# Reshaping a nanobody against a Morganella adenylyltransferase

A tryptophan is the largest side chain at this binding site, a patch of helices and loops on an adenylyltransferase AadA C-terminal domain-containing protein from Morganella.

Target sequence: MPLLNGDAAVIFDAVPQTDLKRAFSATLAQWNTPEDWENDECNIILALSRIAYTLTTWHIASKADAAAWLAESISDPQLQQLLQAAKHSYLTGESFPVSDKQAISCCILSLRALCDEKLS

Starting nanobody: EVQLVESGGGLVQPGRSLTLSCAASGFTLSFFIMGWYRQAPGKQRELVAAIDGGSTNYADSVKGRFTISRDNAKNSIYLQMNSLRPEDTALYYCARLIRIGGRYSADVWGQGTQVTVSS

Backbone model:
């Protein structure tokens, strides 16, 4: 059935997928080392959440909804905590905790790996 | 390449036990919710057991008889099946789970391992 669903992402799935995957791949390529996310950790975690959501569902979600979905979809407590903290900081304007730099790097690299898997 | 490989199925008499194994490659198993499904001939595939961090969940039909477990060092999950019954006869699948709309959905499947419970 070529019929369009009410979701814009579903409407575009057959035509723009290769272009969208290329754009996501280019975006992900920016985030390789801690220098790449220094002072931008929360925004990058939220962006990775939205990319993972789109690559998994082919729908679009807000930053907060994508982070919540991802926190419910993974099992690692540390990743869950960081995703929930990023959502909280986004919704409230409160500072995102950056004291555990290794946990943040692990989170970003793990989310990158999930996105890369979906792109391959 | 992301892959799940089941093993340990076979023919077994009612009342006996069997252990299924599922080895994951291409991803870190402990980061994900994992599950065992089964499909009997002519029936829909059903979730039998799930493991989410330290939490486990079971279908009512297998509670008290089946145990899901995880070995992070081997990147594997297991299903210990005790007190097997003929109605447990099915193709058993390992799956990596995600949540969509508050329900589990599998995004990676294994090929399945057959369990046949018969005298």
């Amino acid at each position: 059935m070529p019929l369009l669903n009410g979701d814009a992402a579903v409407i575009f799935d057959a035509v723009p997928q290769t272009d969208l995957k290329r754009a996501f791949s280019a975006t992900l390529a920016q985030w390789n080392t801690p220098e790449d996310w220094e002072n931008d950790e929360c925004n990058i975690i939220l962006a990775l959440s939205r990319i993972a959501y789109t690559l998994t569902t082919w729908h679009i979600a807000s930053k907060a909804d994508a982070a919540a979905w991802l926190a419910e979809s993974i099992s690692d407590p540390q990743l869950q905590q960081l995703l929930q903290a990023a959502k909280h900081s986004y919704l409230t304007g409160e500072s995102f905790p950056v004291s555990d730099k290794q946990a943040i790097s692990c989170c970003i690299l793990s989310l990158r790996a999930l996105c890369d898997e979906k792109l391959s | 390449e992301v892959q799940l490989v089941e093993s340990g199925g076979g023919l077994v008499q009612p009342g006996r036990s069997l252990t299924l194994s599922c080895a994951a490659s291409g991803f870190t198993l402990s980061f994900f919710i994992m599950g065992w499904y089964r499909q009997a001939p002519g029936k829909q595939r059903e979730l039998v057991a799930a493991i989410d961090g330290g939490s486990t969940n079971y279908a009512d039909s297998v509670k008290g008889r089946f145990t899901i477990s995880r070995d992070n060092a081997k990147n594997s999950i297991y299903l210990q099946m005790n007190s097997l019954r003929p109605e447990d006869t099915a193709l058993y699948y390992c799956a990596r789970l995600i949540r969509i709309g508050g329900r589990y959905s599998a995004d990676v499947w294994g090929q399945g391992t057959q369990v046949t419970v018969s005298s």

At the outset, the nanobody's first two binding loops, CDR1 and CDR2, meet the target loop around Ser75. Its third, CDR3, reaches the target helices bearing Trp69, Glu117 and Lys118. Numbering is sequential along each chain, without an antibody scheme.

All structures and effects on binding are computed rather than measured, and may be mistaken. Each step makes substitutions in the current lead, the best nanobody so far.

## Step 1

The first substitution is Phe32 to Tyr, in CDR1, where the ring rests against target Leu114. The variant is predicted to bind much more weakly and has no reliable docked position. The added hydroxyl may be hard to accommodate at this nonpolar contact.

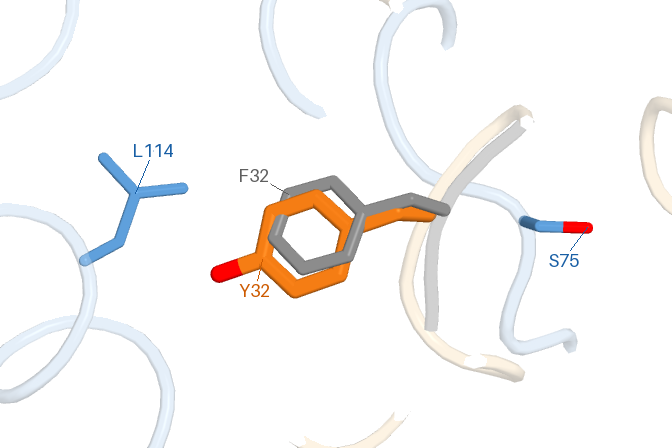
Phe32 to Tyr, with the old side chain gray, the new one orange, and target Ser75 and Leu114 blue. Here and below, any dashes link polar atoms that lie close in one sampled model; the text follows the consensus of the predictions, so the two can differ.

## Step 2

Ile98 to Tyr changes a CDR3 residue that only grazes target Thr56 and Ser73. The calculation strongly favors it, and it becomes the current lead. Tyr98 packs against target Thr56 and Trp69, probably because its broad ring spans a gap that isoleucine cannot. Binder Phe32 also gains packing with target Ile74 and a backbone hydrogen bond to Ser75.

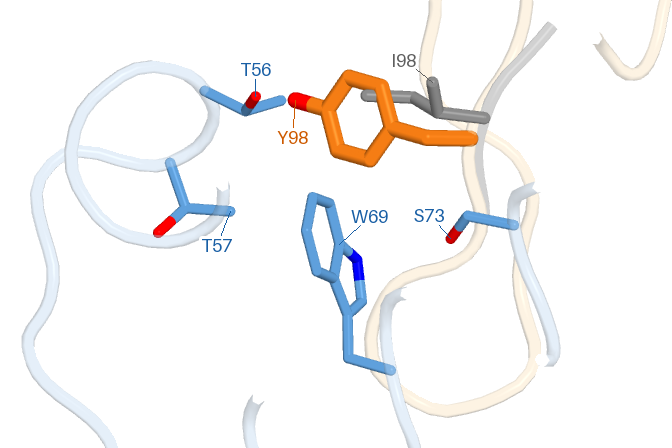
Ile98 to Tyr, with target Thr56, Thr57, Trp69 and Ser73.

## Step 3

Phe27 to Lys replaces a CDR1 ring in faint contact with target Glu117. Predicted binding is far worse, and no convincing complex emerges. Although lysine could pair with glutamate, the ring may be needed to support the loop's shape.

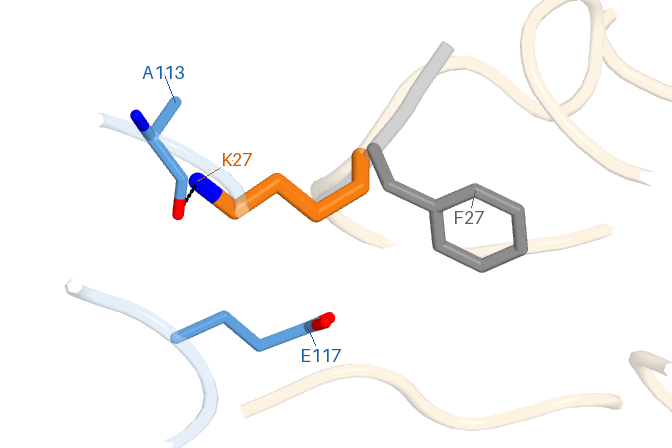
Phe27 to Lys, near target Ala113 and Glu117.

## Step 4

Leu97 to Tyr enlarges a CDR3 side chain that brushes target Ser73. This is computed to be highly unfavorable, leaving the binding mode uncertain. So slight a contact does not explain the loss, which may arise from packing within the nanobody.

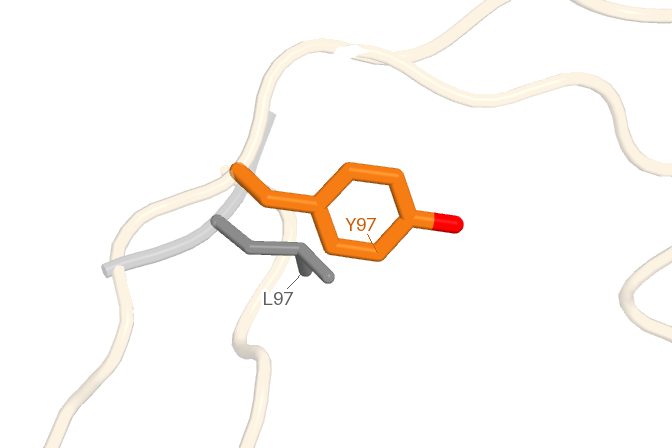
Leu97 to Tyr, with no target residue close enough to draw.

## Step 5

Phe31 to Ile comes with Gly53 to Ser, in CDR2. Both old residues make backbone hydrogen bonds to target Ser75, and the ring also lies against Asp76 and Ser110. The pair is predicted to bind more tightly and is carried forward.

Both backbone bonds persist, Ser53 adds a bond to the main chain of target Ser75, and binder framework Arg70 bonds to that serine too. This may outweigh losing the ring's packing, the contacts binder Phe32 gained in step 2, and a bond from binder Asp52 to target Ser75. Neither substitution can be credited alone.

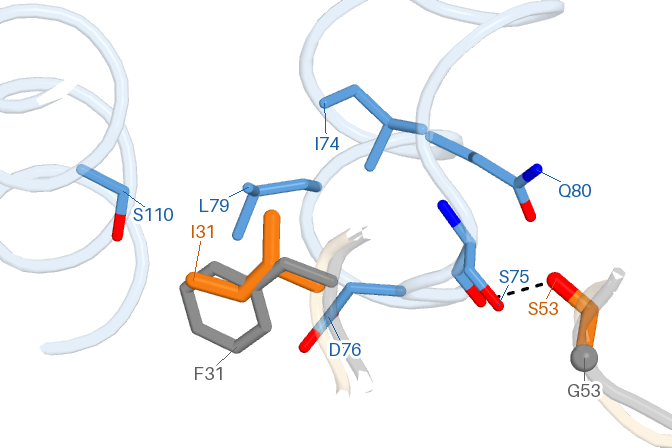
Phe31 to Ile and Gly53 to Ser, with target Ser75, Asp76 and Ser110.

## Step 6

Arg99 to Lys keeps the charge of a CDR3 residue that lies against target Glu72 and makes backbone hydrogen bonds to Trp69 and Ser73. Predicted binding is essentially unchanged, so the current lead retains arginine. Lysine preserves these contacts, as suits a similarly long, positive side chain, while binder Ile31 picks up target Leu79.

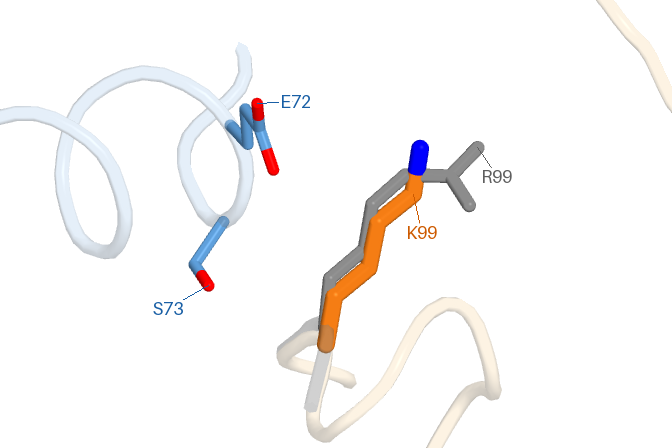
Arg99 to Lys, beside target Glu72 and Ser73.

## Step 7

This step combines Arg96 to Tyr, Arg99 to Tyr and Ile100 to Met, all in CDR3. Arg96 forms a salt bridge with target Glu117, Arg99 lies against target Glu72, and Ile100 skims target Tyr53 and Thr57. The set is strongly disfavored by the calculation and cannot be placed reliably. Losing the salt bridge is one plausible cause.

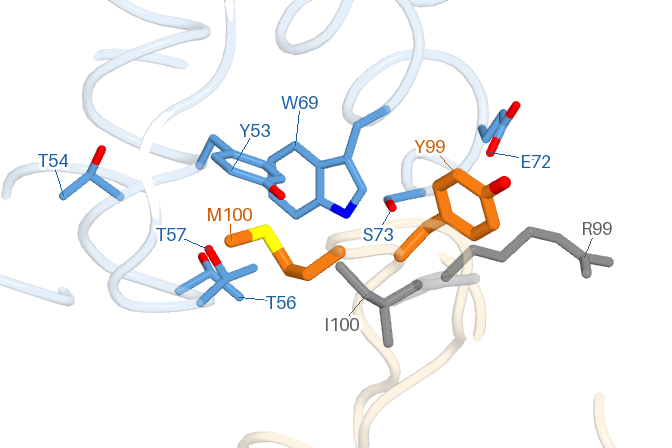
Arg99 to Tyr and Ile100 to Met, laid onto the earlier design's pose, with target Tyr53, Thr57 and Glu72.

## Step 8

Phe32 to His, Asp52 to Gln and Ile100 to Trp span all three loops. Phe32 sits against target Leu114, while Asp52 grazes target Ile74 and Ser75, and Ile100 grazes target Tyr53 and Thr57. The variant is predicted to bind worse.

Yet His32 keeps target Leu114 and hydrogen-bonds to Glu117 and Ser75, Gln52 bonds to the target backbone at Glu72 and Ile74, and Trp100 covers target Tyr53, Thr57 and His59. Binder Phe27 replaces Val2 against target Glu117. These contacts do not explain the decline, though stripping water from polar groups may cost more than their new bonds return.

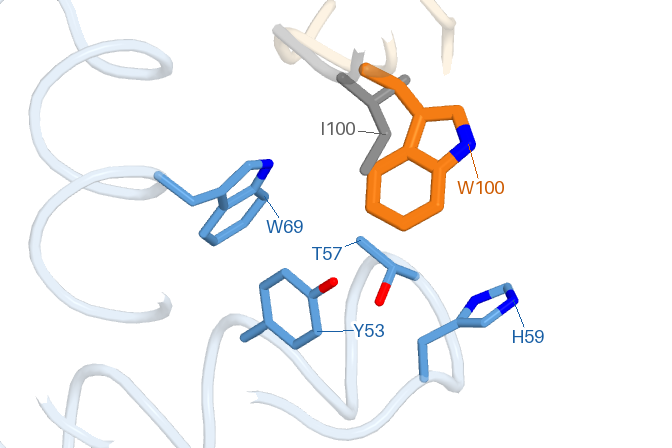
Ile100 to Trp, with target Tyr53, Thr57, His59 and Trp69.

## Step 9

Ile31 to His and Arg99 to Met alter residues with backbone bonds to the target, the former to Ser75 and the latter to Trp69 and Ser73. Together they are predicted to diminish binding greatly. Those bonds survive, Met99 still meets target Glu72, and His31 adds packing with target Asp76 and Leu79. The contacts offer no clear explanation, although losing positive charge beside Glu72 could matter.

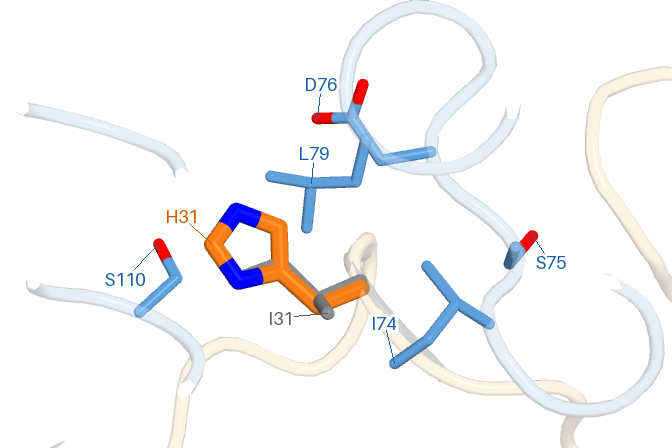
Ile31 to His, with target Ser75, Asp76 and Leu79.

## Step 10

Leu97 to Phe accompanies Tyr98 to Lys. The leucine lightly touches target Ser73, and the tyrosine rests on target Thr56 and Trp69. The pair is computed to be very unfavorable, with no dependable complex. Removing the ring at 98 could be responsible, as could adding one at 97, which echoes step 4.

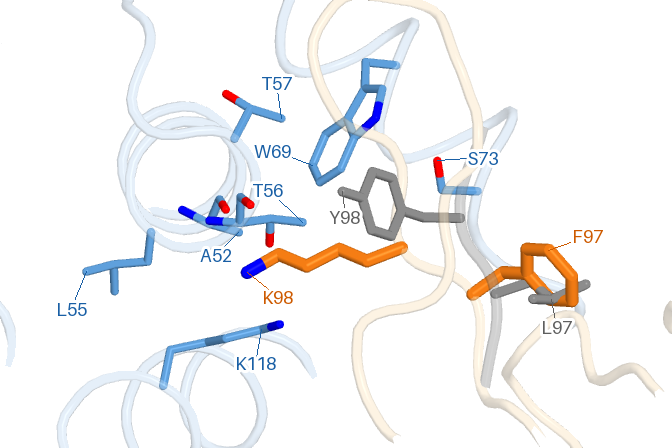
Leu97 to Phe and Tyr98 to Lys, laid onto the earlier design's pose, with target Thr56, Trp69 and Ser73.

## Step 11

Arg96 to His and Asp107 to Lys change the CDR3 salt-bridge partners of target Glu117 and Lys118, respectively. Each old residue also lies near a like charge in that target pair. The variant is predicted to bind far more weakly, and its placement is unresolved. The original attractions probably outweigh the neighboring repulsions.

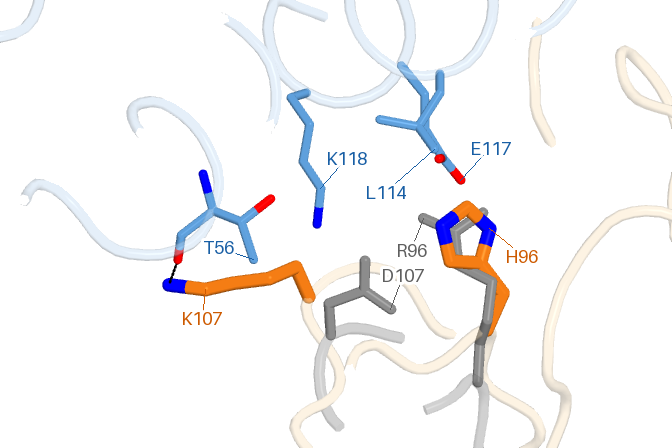
Arg96 to His and Asp107 to Lys, with target Glu117 and Lys118.

## Step 12

Ile31 to Tyr is paired with Leu97 to Tyr. Ile31 shares a backbone bond with target Ser75, and Leu97 just reaches target Ser73. The calculation heavily disfavors the pair and finds no trustworthy arrangement. Tyr97 alone does similar damage in step 4, so this says little about Tyr31.

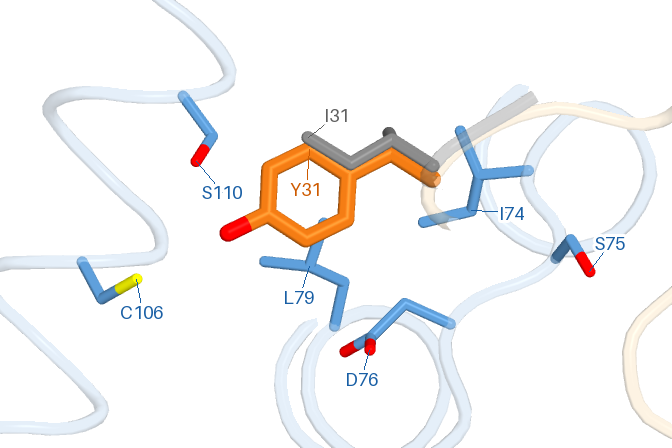
Ile31 to Tyr, with target Ser75, Asp76, Leu79 and Ser110.

## Step 13

Ser53 to Gly, Tyr98 to Pro and Arg99 to Leu replace residues whose target partners include Ser75, Trp69 and Glu72, respectively. Binding is predicted to be much worse, with no settled orientation. Proline removes the aromatic ring and may distort CDR3, but the lost serine hydroxyl and positive charge could also contribute.

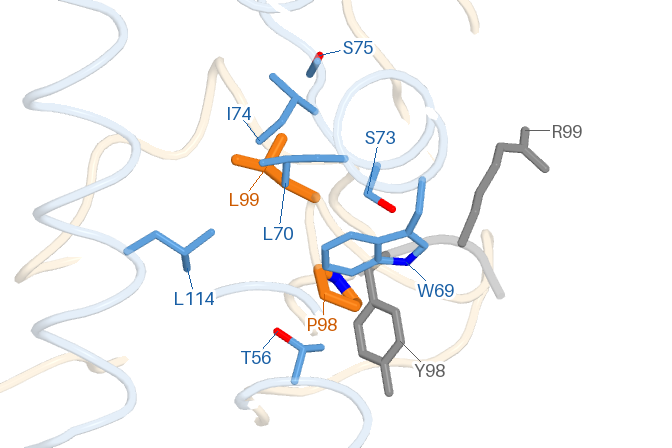
Tyr98 to Pro and Arg99 to Leu, laid onto the earlier design's pose, with target Thr56, Trp69 and Ser73.

## Step 14

Here the substitutions are Ile31 to Phe, Phe32 to Thr and Ile100 to Phe. On the target, the old residues respectively bond to Ser75, rest on Leu114, and skim Tyr53 and Thr57. The combination is predicted to diminish binding sharply and yields no credible complex. Earlier leads tolerate Phe31, and a likelier cause is that threonine is too small to cover target Leu114.

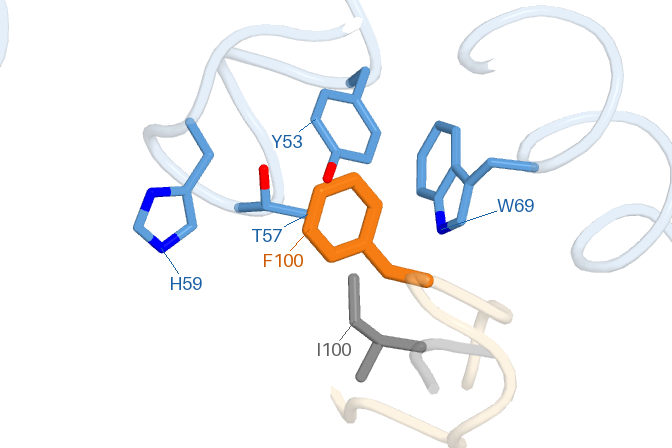
Ile100 to Phe, laid onto the earlier design's pose, with target Tyr53, Thr57 and His59.

## Step 15

Phe32 to Thr, Ile33 to Leu and Ser53 to Asp alter the partners of target Leu114, Ser73 and Ser75, respectively. The result is computed to be highly unfavorable, and the docking is uncertain. Possible causes include losing the ring at 32 and bringing negative charge near target Asp76.

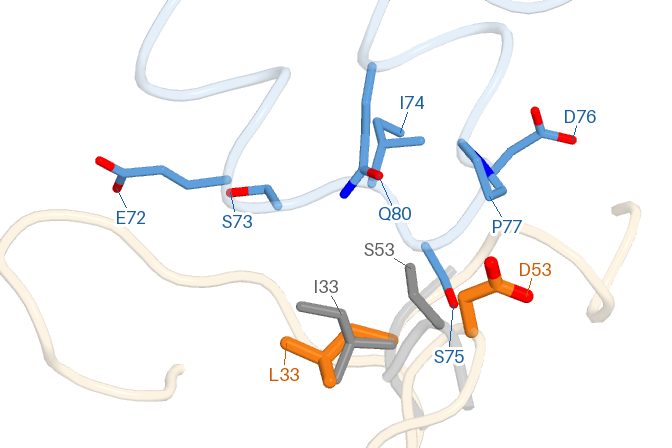
Ile33 to Leu and Ser53 to Asp, laid onto the earlier design's pose, with target Ser73, Ser75 and Asp76.

## Step 16

Phe32 to Asn joins Asp52 to Pro. The ring contacts target Leu114, while the aspartate hardly reaches target Ile74 and Ser75. This variant is predicted to bind much worse and has no well-defined pose. Asparagine is a poor partner for leucine, and proline may strain CDR2.

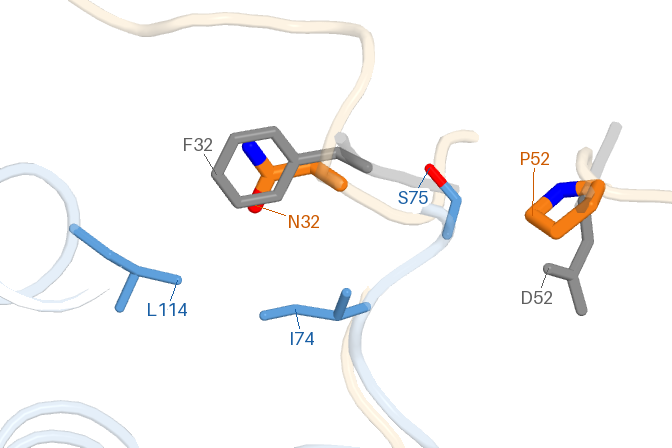
Phe32 to Asn and Asp52 to Pro, with target Ile74, Ser75 and Leu114.

## Step 17

Arg99 to Lys, Ile100 to Phe and Ser105 to Lys all fall in CDR3. Arg99 engages target Trp69, Glu72 and Ser73, Ile100 grazes target Tyr53 and Thr57, and Ser105 has no lasting target contact. The set is predicted to boost binding and becomes the current lead.

Phe100 packs against target Tyr53, Thr57 and His59, Lys99 keeps arginine's contacts, and Lys105 finds no steady partner. Binder Ile33 and Ser53 gain packing with target Ile74 and Ser75, respectively. Since Lys99 alone is neutral, the new ring is a plausible source of the gain, though its effect is not separated from that of Lys105. If so, companion substitutions mask the value of a ring here in steps 8 and 14.

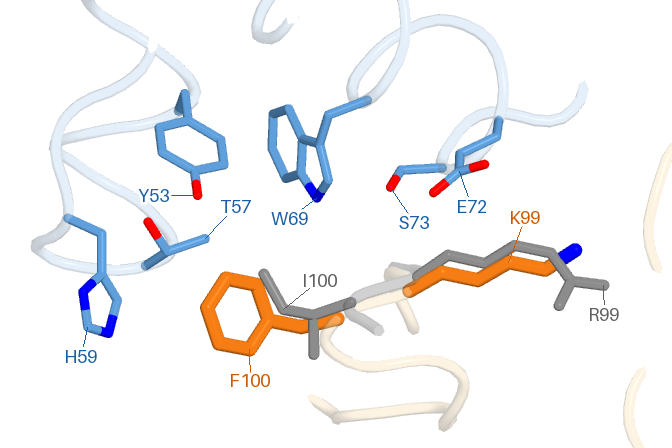
Arg99 to Lys and Ile100 to Phe, with target Tyr53, Thr57, His59 and Glu72.

## Step 18

Asp52 to Ser removes a charge in marginal contact with target Ser75. Predicted binding stays about level, and the current lead keeps aspartate. Serine touches the same residue just as lightly, suggesting that this charge matters little.

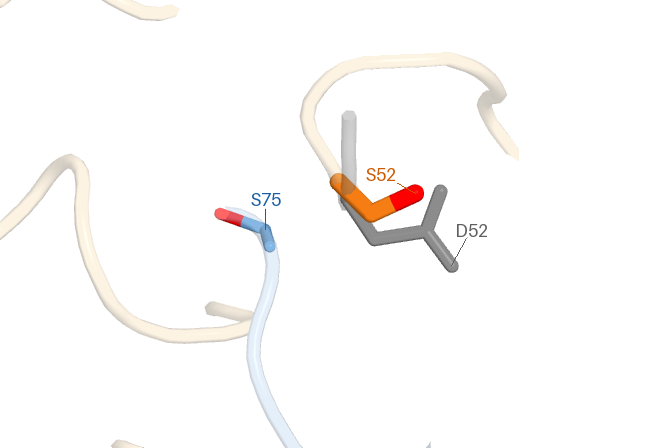
Asp52 to Ser, beside target Ser75.

## The final design and what the target wants

The best design comes from step 17 and is predicted to bind far more tightly than the start. It carries Phe31 to Ile, Gly53 to Ser, Ile98 to Tyr, Arg99 to Lys, Ile100 to Phe and Ser105 to Lys.

Final nanobody: EVQLVESGGGLVQPGRSLTLSCAASGFTLSIFIMGWYRQAPGKQRELVAAIDSGSTNYADSVKGRFTISRDNAKNSIYLQMNSLRPEDTALYYCARLYKFGGRYKADVWGQGTQVTVSS

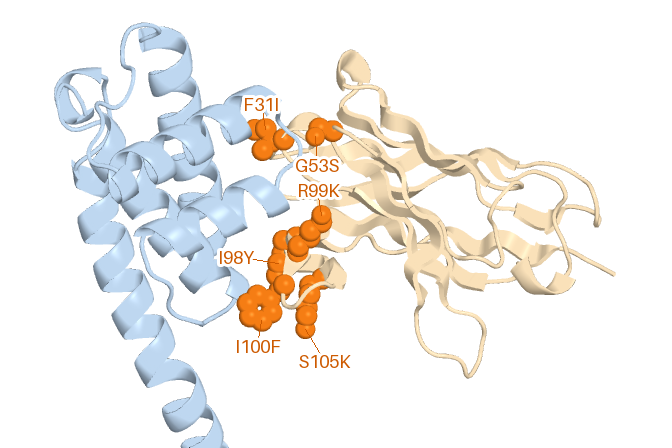
The final complex, with the target pale blue, the binder pale orange, and side chains that differ from the start as orange spheres.

The predictions favor aromatic CDR3 side chains facing the target's own rings. The clearest case is Tyr98 against target Thr56 and Trp69, with less direct support for Phe100 against target Tyr53, Thr57 and His59. Between them, position 99 supplies backbone bonds and accepts either arginine or lysine beside target Glu72.

Around target Ser75, the favored designs offer hydrogen bonds from the Ile31 backbone, Ser53 and Arg70, with binder Ile33 packed alongside. They also keep nonpolar Phe32 on target Leu114, and pair binder Arg96 and Asp107 with target Glu117 and Lys118.

The calculations argue against more polar residues at binder position 32, aromatic rings at 97, lysine at 27, and disrupting the salt bridges, though several of these warnings rest on combined substitutions. Extra contacts alone do not ensure better predicted binding.